Interviewer: The design is a nanobody against 6-carboxy-5,6,7,8-tetrahydropterin synthase from Eubacteriales.

The target sequence is: MKYHRLKYRLCMQHSFDGKIEHKHQHLIEIEIVARQMEEDFLEFASMNSILEEVFGPYQYKYLNEYPEFEGDTSIEHLGEVFYGKVKHALEEQHWKFARFEISETPLRIYAIVEETF

The starting nanobody is: EVQLVESGGGLVQPGGSLRLSCAASGFFFKYYLMYWVRQAPGKGLEWVATIGATKGTTYYVDSVKGRFTISRDNAKKSLYLQMNSLRAEDTAVYYCARTFGFTRDLRALVNRIDYRGQGTLVTVSS

Here is the predicted structure of the unmutated complex.
């Protein structure tokens, strides 16, 4: 079983308390692991294009003002929201989704793992 | 295959109540912001109400505030709209919808629908 691993970097702004004067910027790292389900190969460029479509609208944006985050921009909650979006987008393009990771620092990683293959 | 199936519409008198339901399948319902839009006869789509995926935060167009309540049950993959104190201007086909995209302006959700059902008709008439 062979997997593609792609890292994506999202620069975003948020505040933990929802107050814009406490806004600060983070570079968050997202890692996706998936495999192609069909013999027709999708290259890393195609997978990267899918991720740009999902995450690109949030680049350099203040995430607290977007209703889908419901006022909670903790890394764990961002992970829950983004996991659903990424899984949907990749599986529509015939990728088998395996693992999602999101982190603000290299020392703390939130992960959502599919159970089996 | 994403499916959204609305039900619960009908004919009611002004001041009456209806509860709309939407059964969802084919996607991870609990991760999606869900909403209701409606289309009155001869009019375009209008955003009605939105509910967030994980915390249940609700938003309403001003004309329905205090009368309509949106809710969801993630375990049953179901979206609901409780409509009270119905008025003639609430007559419309109501659609359950989801969006893949994002927006800061909730009224613009009518332009960002990636899937919706076939709708359920609500008629408010004497």
């Amino acid at each position: 079983m062979k997997y593609h691993r792609l890292k994506y970097r999202l620069c975003m702004q948020h505040s933990f308390d929802g107050k814009i004067e406490h806004k600060h910027q983070h570079l968050i790292e997202i890692e996706i692991v998936a495999r192609q389900m069909e013999e027709d190969f999708l290259e890393f460029a195609s997978m990267n294009s899918i991720l740009e479509e999902v995450f690109g609208p949030y680049q350099y944006k203040y995430l607290n003002e977007y209703p889908e985050f419901e006022g909670d921009t903790s890394i764990e909650h961002l992970g829950e929201v983004f996991y659903g979006k990424v899984k949907h987008a990749l599986e529509e393009q015939h990728w088998k989704f395996a693992r999602f990771e999101i982190s603000e620092t290299p020392l703390r990683i939130y992960a959502i793992v599919e159970e089996t293959f | 295959e994403v499916q959204l199936v609305e039900s619960g519409g009908g004919l009611v008198q002004p001041g009456g109540s209806l509860r709309l339901s939407c059964a969802a399948s084919g996607f991870f319902f609990k991760y999606y912001l869900m909403y209701w839009v409606r289309q009155a006869p001869g009019k375009g789509l209008e955003w009605v109400a939105t509910i967030g995926a994980t915390k249940g935060t609700t938003y309403y167009v001003d004309s329905v505030k205090g009368r309509f309540t949106i809710s969801r049950d993630n375990a049953k993959k179901s979206l609901y709209l409780q409509m009270n104190s119905l008025r003639a201007e609430d007559t419309a086909v109501y659609y359950c919808a989801r969006t893949f995209g994002f927006t800061r302006d909730l009224r613009a959700l009518v332009n960002r629908i990636d899937y919706r059902g076939q709708g359920t008709l609500v008629t408010v008439s004497s």

How does it sit?

Designer: Its CDR2 backbone, from A53 to T57, hydrogen-bonds to E70 in a target loop, while K55 pairs with target D72. CDR1 lies along the target helix bearing G84 and H88. In CDR3, F100 rests against that helix, F102 meets target P57, Y58 and Y66, and R104 forms a salt bridge with target E65. Numbering runs sequentially along each chain, not by an antibody scheme. All structures and outcomes here are computed, not measured.

Interviewer: What do T54R and T57S do?

Designer: This mutant is predicted to bind far more weakly than the start. Both threonine side chains hydrogen-bond to target E70, and T54 also reaches target H77. No reliable pose emerges with their replacements, so disruption of that network is only an inference.

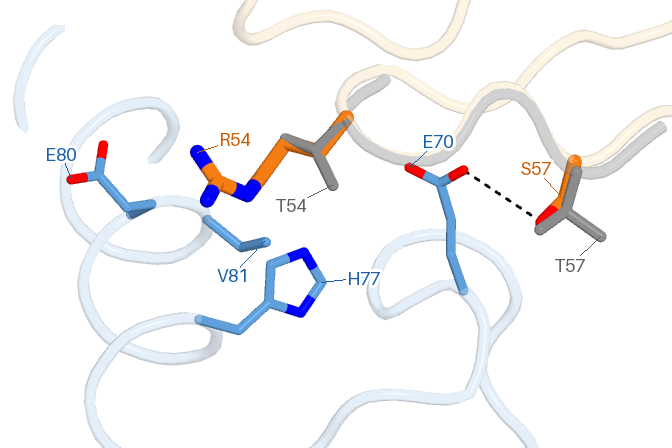
T54R and T57S beside target E70 and H77, with old side chains gray, new ones orange and target residues blue. In every panel, a dashed line is a polar contact in that particular model; only those that persist from model to model count as bonds in the text.

Interviewer: And T54R with G52R?

Designer: That also scores far below the start, without a dependable pose. Binder G52 only grazes target E70, and arginines may be too bulky here despite their complementary charge.

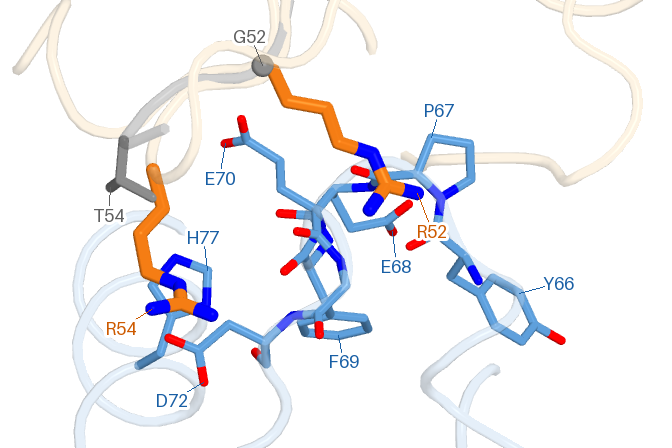
T54R and G52R laid onto the earlier pose, near target E70, D72 and H77.

Interviewer: What about F100S and R104K?

Designer: The pair is predicted to improve binding and becomes the running best. K104 preserves arginine's salt bridge to target E65 and its packing on target Y66. S100 gives up phenylalanine's contacts, including target K85 and H88. Elsewhere, binder F28 gains target E91 and binder F102 loses target Y66. These contacts don't readily explain the gain.

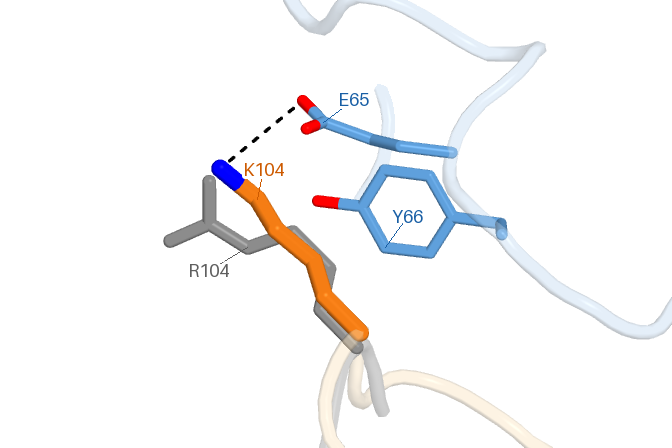
R104K beside target E65 and Y66.

Interviewer: From there, F28D, S100W and T103V?

Designer: This mutant is predicted to bind far more tightly, and all three swaps carry forward. W100 lies against target K85 and H88, hydrogen-bonding to the histidine. V103 gains packing and a backbone hydrogen bond with target E68, and the backbone of binder G101 bonds to target K85. D28 sheds phenylalanine's packing on target K87 and E91. The added CDR3 contacts plausibly help, though no swap is isolated.

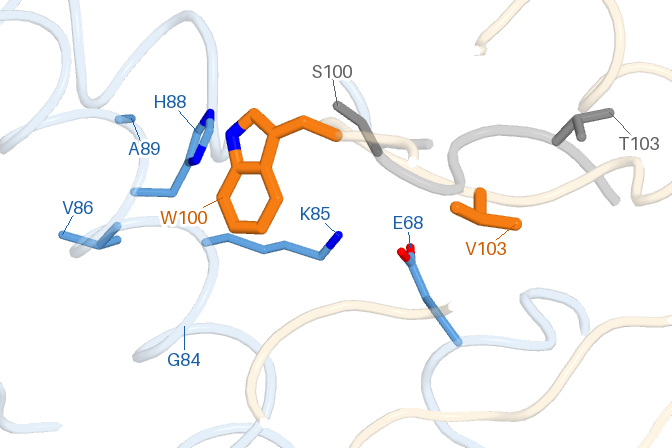
S100W and T103V with target E68, K85 and H88.

Interviewer: How do G52N and F102Y fare?

Designer: They are predicted to weaken binding and are dropped. Y102 touches target P57 and Y58 as phenylalanine does. N52 adds a hydrogen bond to the backbone of target P67, but binder A53 loses its bond to target E70, and binder L33 leaves target E68. A side chain at 52 may displace its neighbours.

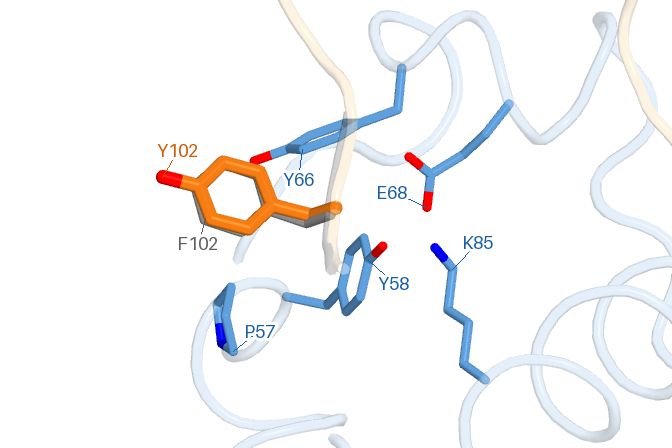
F102Y among target P57, Y58 and K85.

Interviewer: What happens with W100Y and V103S?

Designer: The mutant scores below the running best. Y100 still rests on target K85 and H88 but lacks tryptophan's hydrogen bond, while S103 loses valine's hold on target E68. Either loss could contribute.

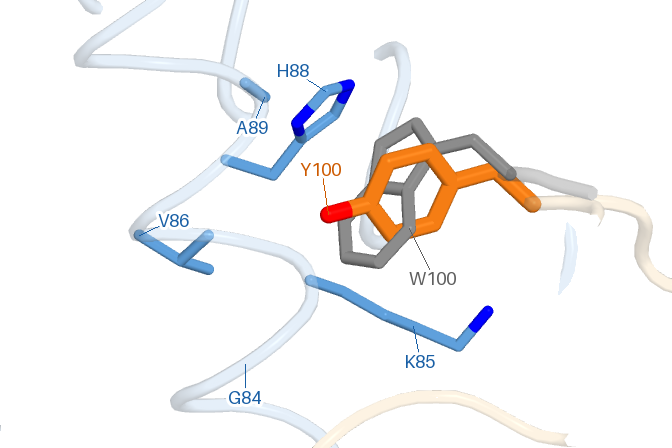
W100Y beside target K85 and H88.

Interviewer: And G101Y with K104G?

Designer: Together they are predicted to destabilize the complex. Y101 exchanges a backbone bond to target K85 for packing on target E53. G104 gains a backbone bond to target E68, but has no side chain to pair with target E65 or cover target Y66. Binder F102 also loses its packing on target P57 and Y58, suggesting a rearranged loop.

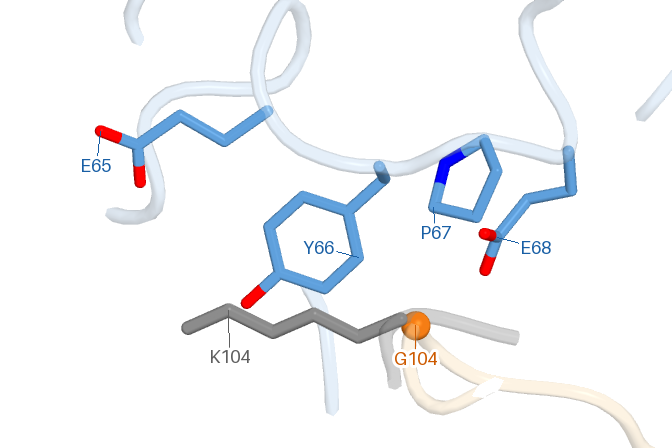
K104G near target E65, Y66 and E68.

Interviewer: What about Y32T, G56N and K104V?

Designer: They are predicted to impair binding. The short T32 loses tyrosine's contact with target H88. V104 still touches target Y66 but cannot form a salt bridge with target E65. N56 keeps the backbone bond to target E70. A new salt bridge between binder D28 and target K87 apparently doesn't compensate for the losses.

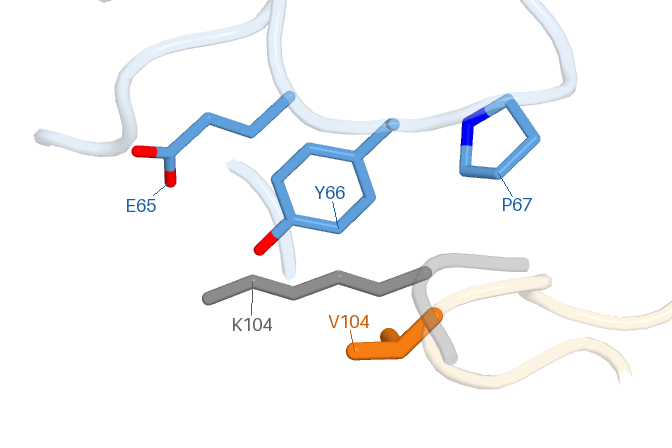
K104V beside target E65, Y66 and P67.

Interviewer: How about Y31V and Y32W?

Designer: This mutant scores above the running best and replaces it. V31 keeps target G84 but lets go of target Y83, and W32 lies against target H88 without tyrosine's hydrogen bond. Binder Y59, W100 and G101 also lose hydrogen bonds, while F102 gains a backbone bond to target E68 and V103 meets target P67. The broad indole may suit the histidine, but the contacts leave the cause unclear.

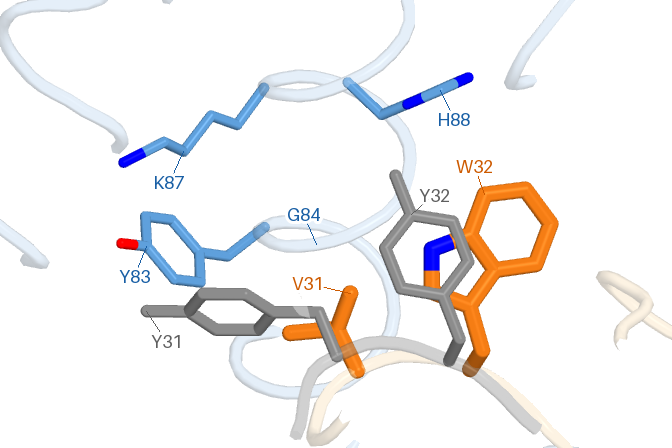
Y31V and Y32W with target Y83, G84 and H88.

Interviewer: What do G52H, T57Y and Y59F give?

Designer: They are predicted to weaken binding greatly, and no trustworthy pose results. In the running best, G52 and T57 sit by target E70, with Y59 on target P67. Rings at 52 and 57 might crowd the glutamate's site.

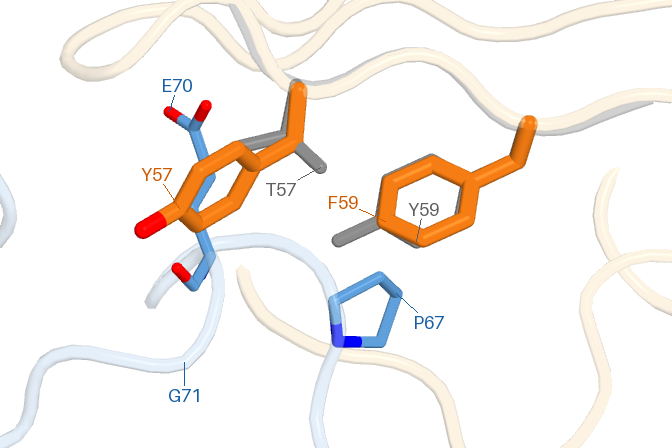
Y59F and T57Y laid onto the earlier pose, near target P67, E70 and G71.

Interviewer: And G52A with K55L?

Designer: That scores far below the running best, again with no reliable placement. Leucine cannot reproduce lysine's salt bridge to target D72, and even alanine may be cramped beside target E70. The two effects can't be separated.

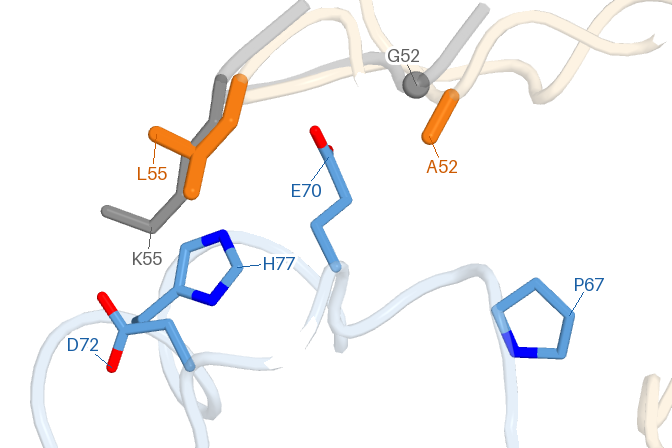
K55L and G52A near target E70, D72 and H77.

Interviewer: What about Y59T and F102W?

Designer: The mutant is predicted to bind much more weakly. T59 loses tyrosine's packing on target P67, and binder V103 loses that proline too. W102 still meets target P57 and Y58 but lacks the backbone bond to target E68, perhaps because the larger ring repositions the loop.

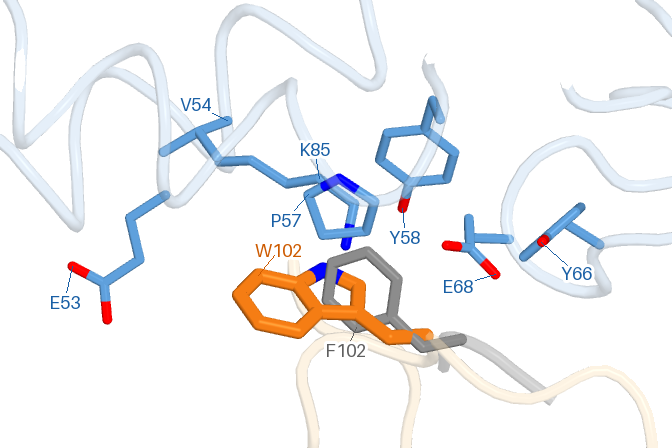
F102W among target P57, Y58 and E68.

Interviewer: How do W100F, F102Y and V103T fare?

Designer: They are predicted to strengthen binding, giving a new running best. F100 keeps tryptophan's contacts with target G84, K85 and H88. Y102 retains phenylalanine's contacts, adds packing on target K85 and hydrogen-bonds to the backbone of target V54. T103 only brushes target P67, where valine packs, while binder Y59 regains a bond to that proline's backbone. Tyrosine's hydroxyl may help at 102, but the same swap alongside G52N makes no such bond, so context seems to matter.

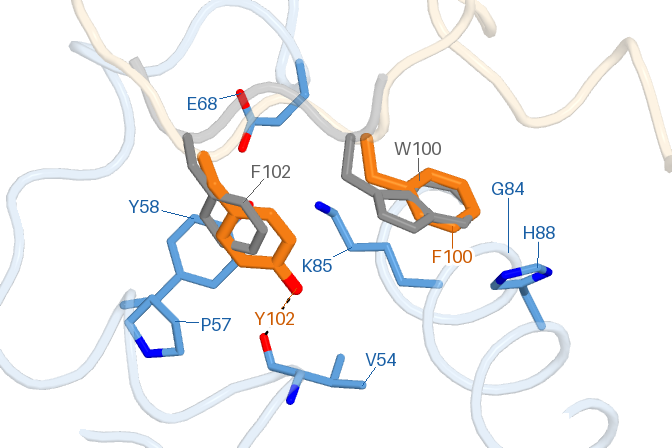
F102Y and W100F with target V54, P57, Y58, K85 and H88.

Interviewer: What happens with L33R, T57E and Y102I?

Designer: They are predicted to destabilize the complex severely. R33 adds a salt bridge to target E68, but E57 loses threonine's side-chain hydrogen bond and puts a like charge beside target E70. I102 loses the bonds to target V54 and E68. The pose shifts, and binder Y59 leaves target P67.

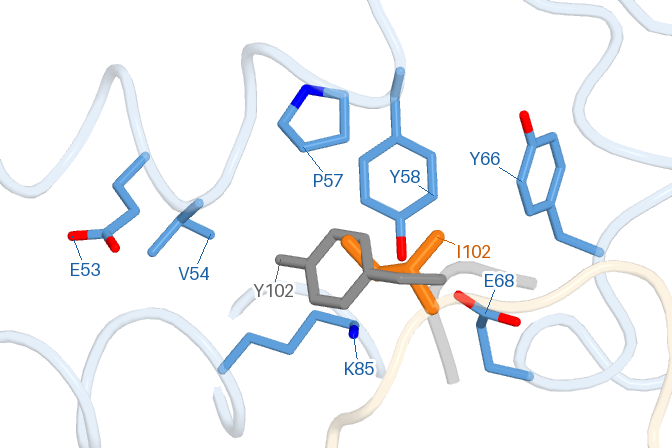
Y102I among target V54, P57, Y58 and Y66.

Interviewer: And W32Q with Y102N?

Designer: That mutant scores far below the running best. Q32 loses tryptophan's packing on target H88. N102 keeps target P57, Y58 and E68 but no longer reaches target V54 or K85, and binder F100 loses target G84. These smaller polar side chains probably cover the helices less well than rings do.

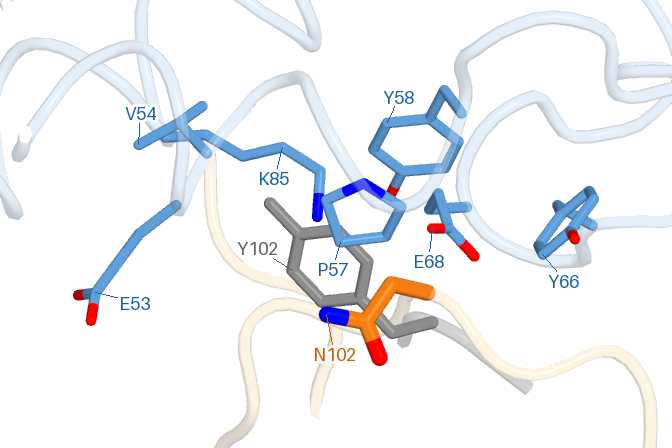
Y102N among target V54, P57, Y58 and K85.

Interviewer: Which design comes out best overall?

Designer: The running best reached with W100F, F102Y and V103T, which is predicted to bind far more tightly than the start. Positions 100 and 103 are back to their starting residues, leaving F28D, Y31V, Y32W, F102Y and R104K as the net changes.

Its sequence is: EVQLVESGGGLVQPGGSLRLSCAASGFDFKVWLMYWVRQAPGKGLEWVATIGATKGTTYYVDSVKGRFTISRDNAKKSLYLQMNSLRAEDTAVYYCARTFGYTKDLRALVNRIDYRGQGTLVTVSS

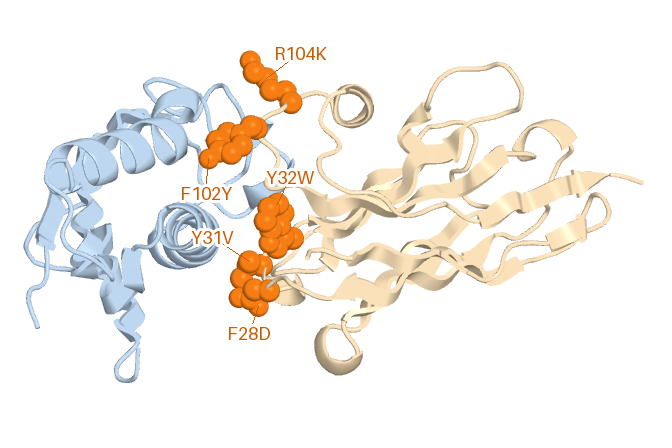
The whole final complex, with the target pale blue, the binder pale orange and side chains that differ from the start as orange spheres.

Interviewer: What does this target want from a binder?

Designer: The predictions favor a compact CDR2 around target E70, with glycine at 52, hydrogen-bonding threonines at 54 and 57, and lysine at 55 facing target D72. They favor aromatics against the helices: W32 on target H88, Y59 on target P67, and Y102 across target P57 and Y58, reaching V54. Phenylalanine or tryptophan fits binder position 100, although one improved mutant has serine there. Position 104 appears to want a long, positive side chain for target E65.

Because the swaps come in groups, these preferences are inferences. The predictions argue against bulk or acidic residues crowding target E70, against removing the charge at binder 55 or 104, against small polar residues at 32, and against tryptophan or nonaromatic side chains at 102.